Designing a nanobody against Ycf4

The target is Ycf4 from Chattonellaceae, a protein that helps assemble photosystem I.

Target sequence: MNKSIFILKLKTEPIQNFYKNQITLVQFNAIFPYFKNFFLFENLSIVAWGNLGDDIIKYYRKGDYVIVEGVLNTIKNNQSIVDVKSEITSLQLTILKIYPLFTI

Starting binder, a nanobody numbered sequentially along its chain: QVQLVESGGGLVQSGDSLRLSCTASGRTSGLKITGWYRQAPGKRRELVADIESSGETDYADSVKGRFTISRDNTKDTVYLQMNSLKPEDTAVYYCNAFDGERLVLYWGKGTQVTVSS

Backbone model:
């Protein structure tokens, strides 16, 4: 299990969906605000399930800075017939905890 | 210490333009001014525009096409050009800056923008 802690900036509004069995799924994209050359992580996909997802849709918005704990996975987006070697690998983080970043 | 100072707010008429400035002072090493946010009375603070270190910009749907964010790297200053202002743009406008060394977020004190009809 690869548990990780990140500071993220939300780049899209959280969107609520319901998976097969009407389980809450909340999704948004985020970036790492501290890396200079992070085009590979420019669109980190975030998912949250159940009650955590409900809290996110209620309390967090695009542009918020957060601390998250979660499990990082790779996902493949196989949509490129245009580019022979274009197997697009994206990162997805399933979050377990979320907090607002400290402000001064 | 780090201070963010917003300027350029005021009272204007619907359809007018304003230009906001955000300048960082103090211990600015590793600090990036990254965005403008606004908060109207009784509402949550919302993102208006941001600009990444790459120069890539993003905007709230409600301001897209009317507002332009830009950065002057020589002055540690970020601007928000606000054109075609509407009464619903009335809010306190804040800039923020992320400190990648200390992993903290700084906010300015805000500047009032009031758009009368």
């Amino acid at each position: 299990m690869n548990k990780s802690i990140f500071i993220l900036k939300l780049k899209t509004e959280p969107i609520q969906n319901f998976y097969k069995n009407q389980i809450t799924l909340v999704q948004f994209n985020a970036i790492f605000p501290y890396f200079k050359n992070f085009f590979l992580f420019e669109n980190l996909s975030i998912v949250a399930w159940g009650n955590l997802g409900d809290d996110i849709i209620k309390y967090y918005r695009k542009g918020d800075y957060v601390i998250v704990e979660g499990v990082l996975n790779t996902i493949k987006n196989n949509q490129s017939i245009v580019d022979v070697k274009s197997e697009i690998t994206s990162l997805q983080l399933t979050i377990l905890k979320i907090y607002p970043l400290f402000t001064i | 210490q780090v201070q963010l100072v917003e300027s350029g707010g005021g009272l204007v008429q619907s359809g007018d333009s304003l230009r906001l400035s955000c300048t960082a002072s103090g211990r600015t090493s590793g600090l990036k001014i990254t965005g403008w946010y606004r908060q109207a009375p009784g509402k949550r603070r919302e993102l208006v525009a941001d600009i990444e270190s790459s120069g890539e910009t993003d905007y709230a749907d409600s301001v897209k096409g009317r507002f332009t964010i830009s950065r002057d790297n020589t002055k540690d200053t970020v601007y928000l050009q606000m054109n075609s202002l509407k009464p619903e743009d009335t809010a306190v406008y804040y800039c923020n800056a992320f400190d990648g060394e200390r992993l903290v977020l700084y906010w300015g004190k805000g500047t009032q923008v009031t758009v009368s009809s």

The target site combines strand residues, including Ile7, Lys9, Ile31 and Tyr65, with loops carrying Lys11, Pro33, Tyr34, Lys36, Phe38 and Lys62. It thus mixes positive charge with nonpolar surface. All structures and binding outcomes here come from computation rather than measurement. Each candidate is built on and compared with the working design, the best so far, which changes only where stated. Replacements always refer to the binder.

First comes Asn96Gln + Phe98Leu, both in CDR3: predicted binding goes down sharply. Asn96 only grazes target Tyr65, but Phe98 nestles among target Ile7, Pro33, Tyr34, Tyr65 and Leu101. Leucine may cover that patch less well, though the candidate has no reliable pose to inspect.

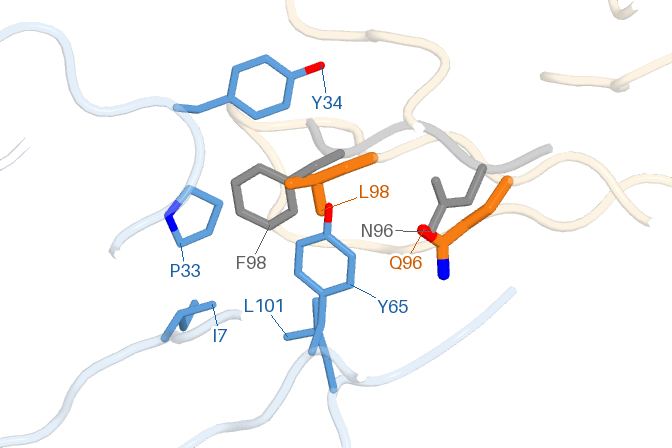
Phe98Leu and Asn96Gln near target Ile7, Pro33, Tyr34, Tyr65 and Leu101, with old side chains gray, new ones orange and target residues blue. Here and below, any dashes link polar atoms that lie close in one sampled model; a bond that most other predictions lack is treated as absent in the text.

Consider Asp50Arg + Gly100Glu: modelled binding worsens greatly. Asp50 in CDR2 forms salt bridges with target Lys9 and Lys11, while Gly100 in CDR3 brushes target Tyr34. No dependable complex emerges, plausibly because arginine brings positive charge up against the lysines.

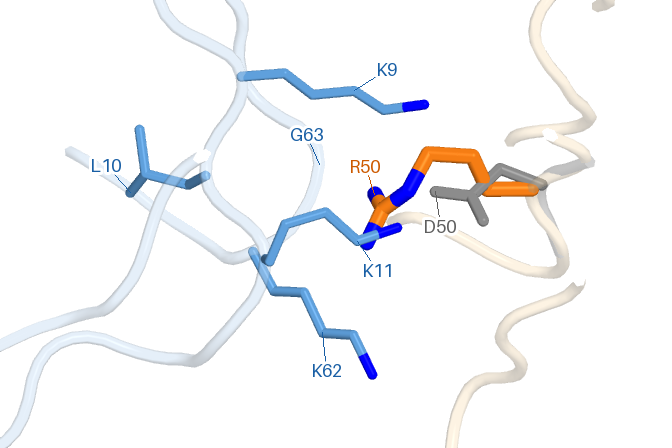
Asp50Arg, overlaid on the earlier pose, near target Lys9 and Lys11.

Introduced into the binder, Asp58Trp + Asn96Val gives a much lower predicted affinity. Asp58 in CDR2 pairs with target Lys62, a salt bridge tryptophan cannot make. Valine also removes the polar group at 96, and the pose becomes uncertain.

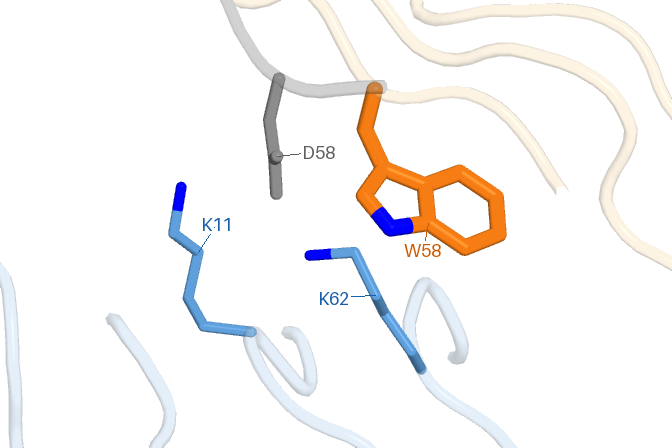
Asp58Trp near target Lys11 and Lys62.

Candidate Glu56Asp + Tyr106Phe yields roughly equal predicted affinity. In CDR3, phenylalanine rests against target Ile104 as tyrosine does, so the hydroxyl seems dispensable. In CDR2, Glu56 has no stable partner, and aspartate sits near the like-charged target Glu42 without evident net cost.

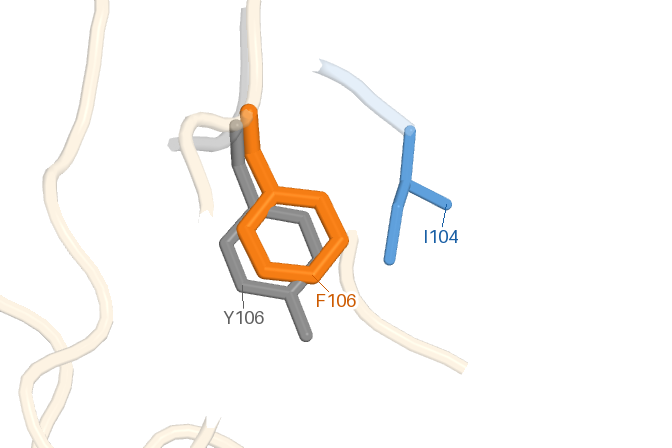
Tyr106Phe beside target Ile104.

With Phe98Trp + Tyr106Asn, the binder is expected to rank below the working design. Tryptophan may crowd the patch around target Pro33 and Tyr65, and asparagine gives up the ring lying on target Ile104. Neither idea can be checked without a trustworthy pose.

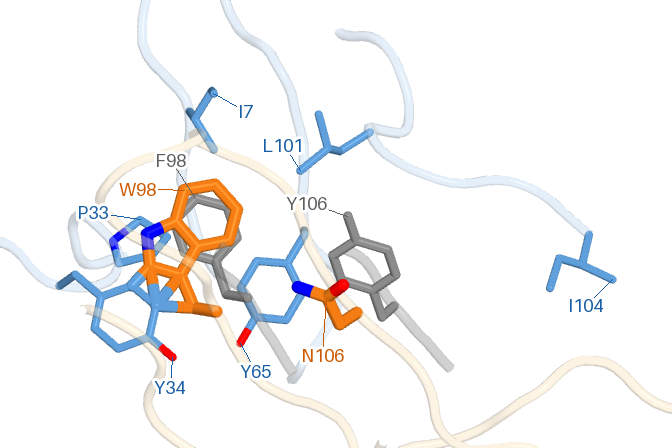
Phe98Trp and Tyr106Asn near target Pro33, Tyr65 and Ile104.

Asp58Glu + Asn96Asp is predicted to lower affinity strongly. Glutamate keeps the charge that attracts target Lys62 but reaches farther, while aspartate adds a charge near target Tyr65. Either could explain why the binder finds no clear placement.

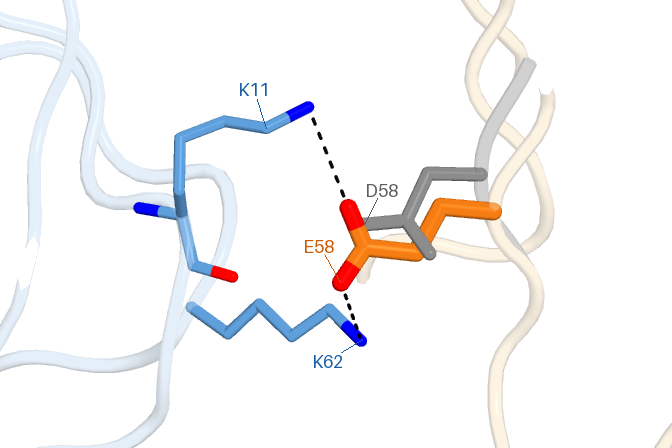
Asp58Glu near target Lys11 and Lys62.

For Asp50Gln + Asn96Tyr, computed binding falls steeply. Glutamine can hydrogen bond but cannot balance the charge of target Lys9 and Lys11, and tyrosine adds bulk near target Tyr65. The docking is again unresolved.

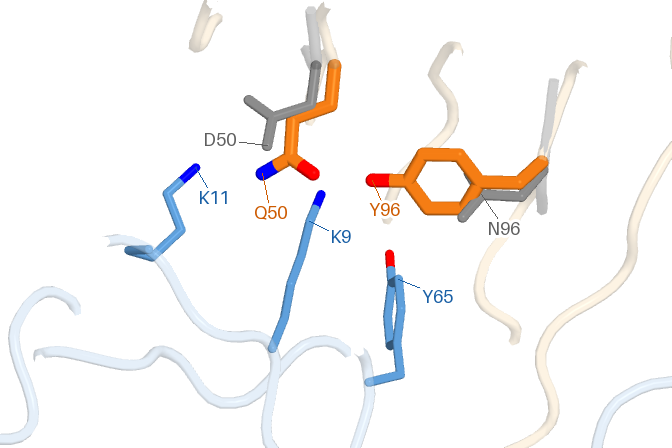
Asp50Gln and Asn96Tyr, overlaid on the earlier pose, near target Lys9, Lys11 and Tyr65.

Next is Asp58Glu + Val104Met: predicted binding worsens greatly, with no reliable pose. Val104 in CDR3 lies against target Ile104, and methionine is longer and more flexible. Both candidates carrying Glu58 fare badly, suggesting that the bridge to target Lys62 depends on length as well as charge.

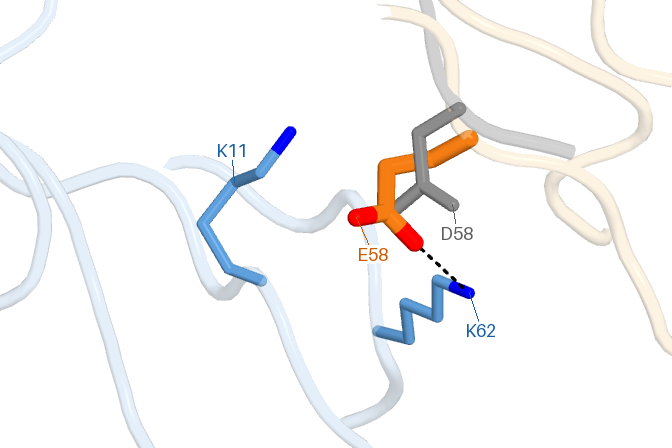
Asp58Glu shown with target Lys11 and Lys62.

Introducing Phe98Gly + Val104Ile severely compromises predicted affinity. Isoleucine only modestly enlarges the side chain facing target Ile104, whereas glycine removes the whole ring that fills the nonpolar patch. The latter is the likelier reason that no convincing complex forms.

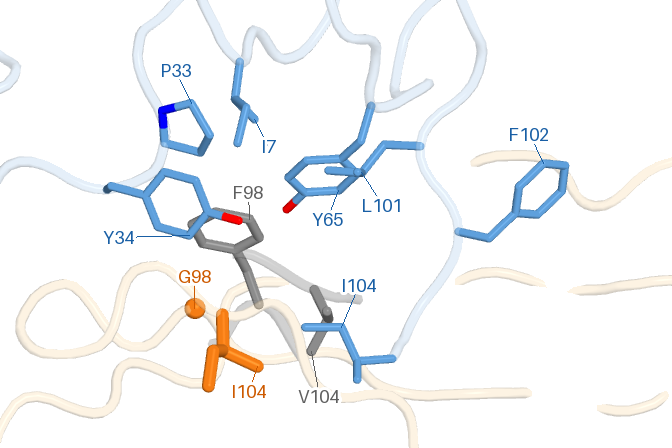
Phe98Gly and Val104Ile near target Pro33, Tyr65, Leu101 and Ile104.

Candidate Phe98Ile + Tyr106Asn brings a loss of predicted affinity and an uncertain pose. Branched isoleucine may fit poorly between target Pro33 and Tyr65. However, the Trp98 candidate also carries Asn106 and fares similarly, so the shared asparagine could be responsible.

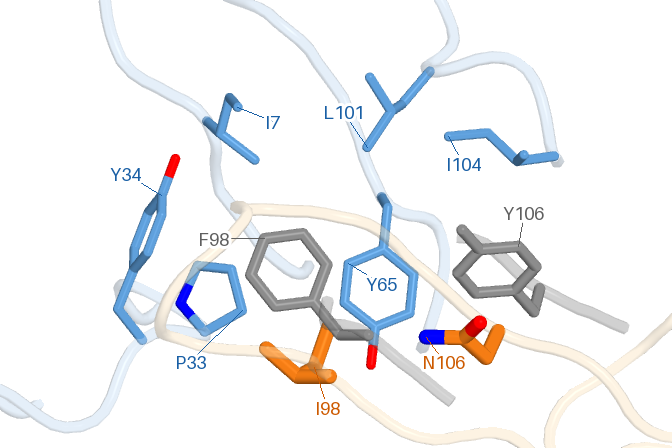
Phe98Ile and Tyr106Asn near target Pro33, Tyr65 and Ile104.

With Glu52Trp + Tyr106Ser, the binder is predicted to rank above the working design. Position 52 in CDR2 trades salt bridges to target Lys9 and Lys11 for packing on target Ile31 and Pro33, while Ser106 lets go of target Ile104. Binder Ile33 now packs on target Lys9 and Pro33, and framework Tyr37 hydrogen bonds to that lysine. Binder Thr34 loses its hydrogen bond to target Tyr65, and binder Asp50 its bridge to target Lys11. The added nonpolar contact may outweigh these losses, though neither replacement is tested alone. This becomes the working design.

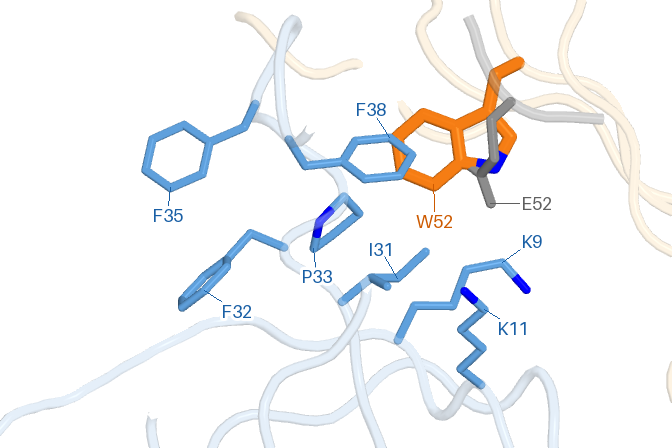
Glu52Trp among target Lys9, Lys11, Ile31 and Pro33.

Trp52Glu + Glu56Val is predicted to roughly preserve affinity. Glu52 only skims target Lys11 and Ile31, position 56 still lacks a steady partner, and framework Tyr37 and Arg44 lose contacts with target Lys9 and Tyr59, respectively. The contacts do not explain the tie, which warns against crediting tryptophan alone for the preceding gain.

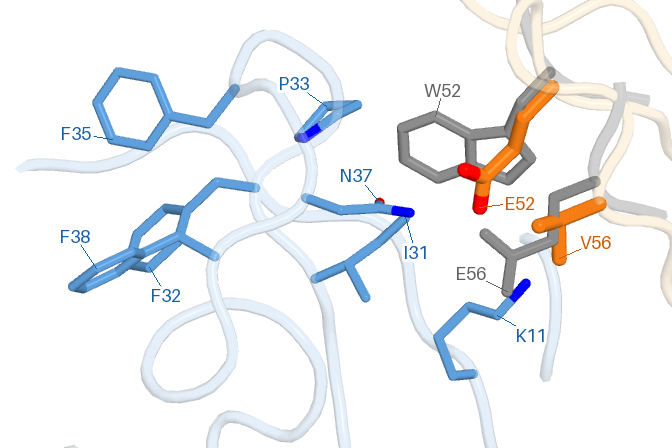
Trp52Glu and Glu56Val near target Lys11, Ile31, Pro33 and Phe38.

For Asp58Tyr + Leu105Lys, modelled binding drops sharply and no pose is reliable. Tyrosine forfeits the salt bridge to target Lys62. Leu105 in CDR3 packs on target Tyr65 and Thr103, where a charged lysine is probably costly to bury.

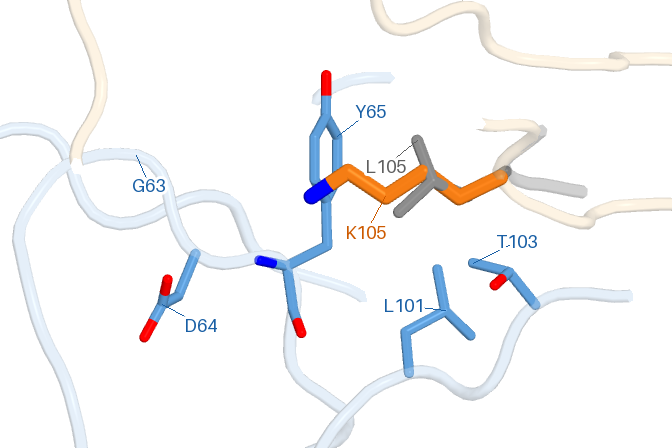
Leu105Lys, overlaid on the earlier pose, near target Tyr65 and Thr103.

Now take Trp52Val + Ser106Pro: predicted binding worsens greatly, leaving the placement unclear. Valine may be too short to cover target Ile31 and Pro33. Ser106 has no regular target contact, but proline could distort the backbone next to binder Leu105.

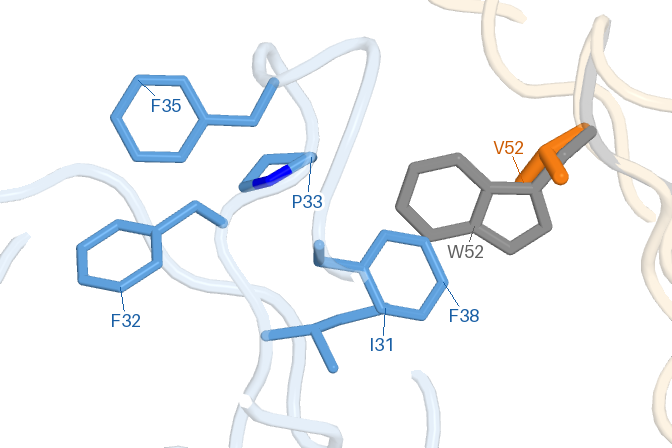
Trp52Val, overlaid on the earlier pose, near target Ile31 and Pro33.

Introduced together, Trp52Leu + Leu103Met leaves predicted affinity about the same. Leu52 packs on target Ile31 and Glu42, leaving Pro33, and Met103 in CDR3 retains leucine's contacts with target Ile7 and Tyr34. A new salt bridge from binder Glu56 to target Lys11 may offset the links lost from binder Tyr37, Glu46 and Phe98 to target Lys9, Arg61 and Leu101, respectively.

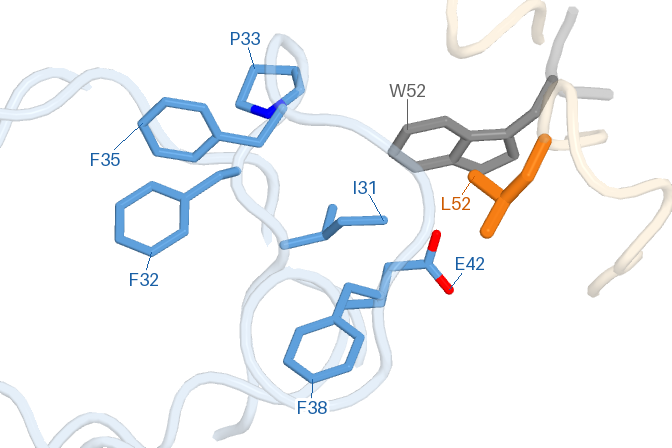
Trp52Leu near target Ile31, Pro33 and Glu42.

Candidate Ile33Asp + Trp52Val shows a loss of predicted affinity. Ile33 in CDR1 packs on target Lys9, Pro33 and Tyr65, whereas aspartate merely grazes the last two. Val52 hardly reaches target Ile31, and binder Tyr37 and Arg44 lose their hold on target Lys9 and Tyr59. Thinner packing is a plausible cause.

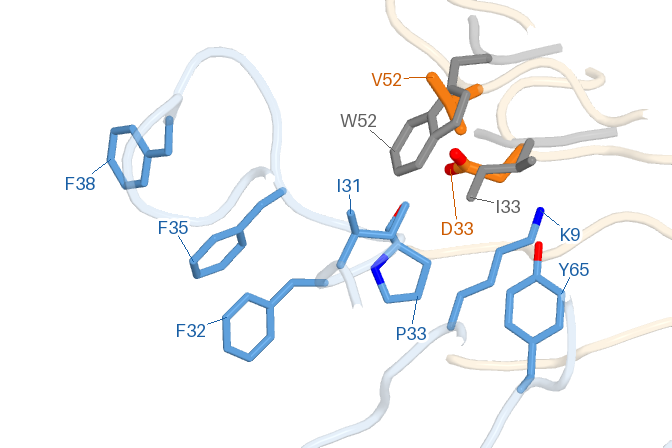
Trp52Val and Ile33Asp near target Lys9, Ile31, Pro33 and Tyr65.

With Lys32Trp + Asp50Tyr, the binder is expected to rank far below the working design. Lys32 in CDR1 lightly touches target Pro33, Tyr34 and Lys36, where tryptophan may be too bulky. Tyr50 removes the salt bridge to target Lys9, and like the other candidates lacking Asp50, this one has no dependable pose.

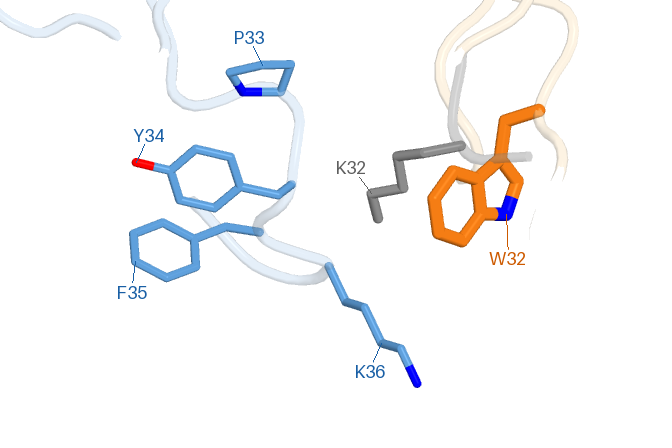
Lys32Trp, overlaid on the earlier pose, beside target Pro33 through Lys36.

Lys32Ile + Phe98Met is computed to roughly preserve affinity. Ile32 packs properly on target Pro33, Tyr34 and Lys36. Met98 keeps target Pro33 and Tyr65 but releases Ile7, Tyr34 and Leu101, and binder Trp52 slips off target Pro33. Gains and losses may cancel, so a ring at 98 is not indispensable.

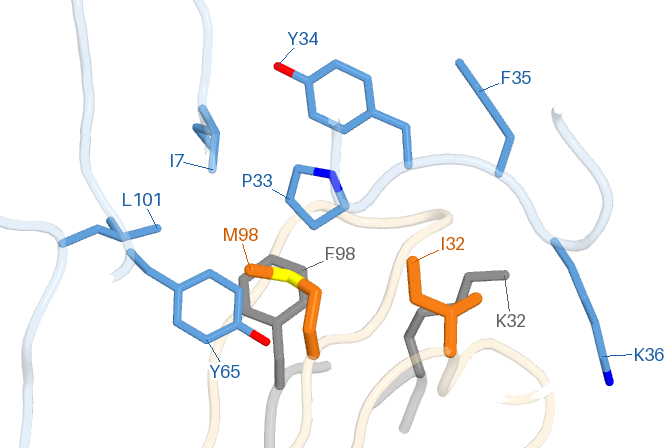
Phe98Met and Lys32Ile near target Pro33, Tyr34, Lys36 and Tyr65.

For Lys32Thr + Ile33Val, predicted binding goes up. Thr32 replaces lysine's glancing contacts with a hydrogen bond to the backbone of target Pro33 and packing on target Phe35 and Lys36. The smaller Val33 only brushes target Lys9 and Tyr65. Binder Ser29 and Ser53 gain hydrogen bonds with target Lys36, Ser53 also packing against it. Together, the smaller side chains and the removal of a positive charge may let this target loop settle closer. Both replacements are kept.

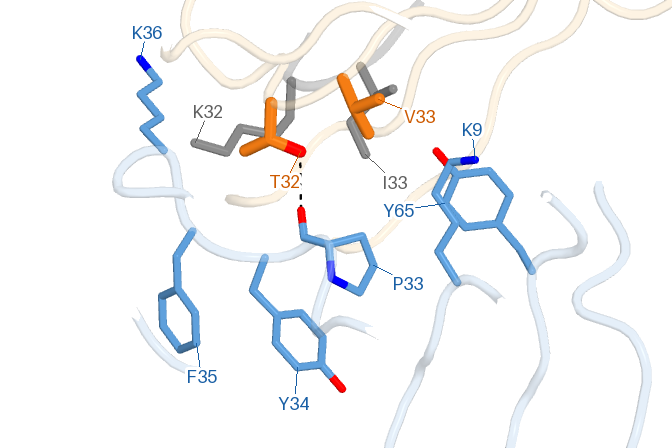
Lys32Thr and Ile33Val near target Lys9, Pro33, Phe35, Lys36 and Tyr65.

The best design overall is therefore Lys32Thr + Ile33Val + Glu52Trp + Tyr106Ser. It has a confidently modelled interface and is predicted to bind far better than the start.

Final sequence: QVQLVESGGGLVQSGDSLRLSCTASGRTSGLTVTGWYRQAPGKRRELVADIWSSGETDYADSVKGRFTISRDNTKDTVYLQMNSLKPEDTAVYYCNAFDGERLVLSWGKGTQVTVSS

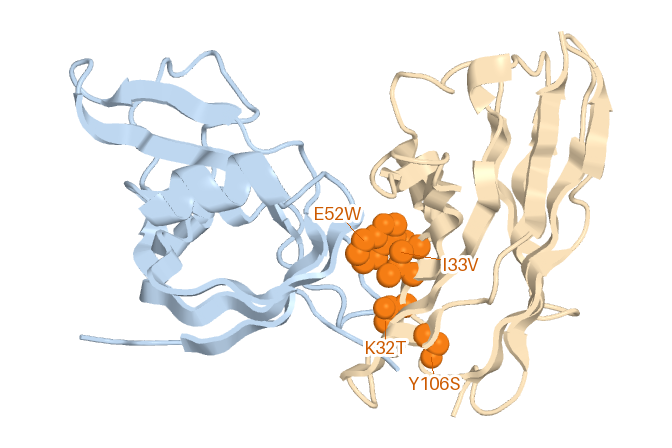
The final complex, with the target pale blue, the binder pale orange and side chains that differ from the start as orange spheres.

What, then, does this target want? The predictions favor aspartates at binder positions 50 and 58, facing target Lys9 and Lys62, with Phe98 and Leu105 covering the nonpolar surface around target Tyr65. Framework Tyr37 and Leu47 support these by lying against target Gly63. The target loop from Pro33 to Lys36 appears to suit small hydrogen-bonding partners, namely binder Thr32, Ser29 and Ser53, with a compact nonpolar residue at binder position 33. Binder Trp52 spreads over target Lys9, Ile31, Pro33 and Phe38, although leucine and glutamate are tolerated there in the pairs tried, as is methionine at 98 and 103. Position 106 needs no ring.

The predictions disfavor replacing either aspartate or Asn96, placing valine at 52, charge at 33 or 105, asparagine or proline at 106, and glycine, leucine, isoleucine or tryptophan at 98. Because every replacement comes with a partner, each of these cautions remains an inference.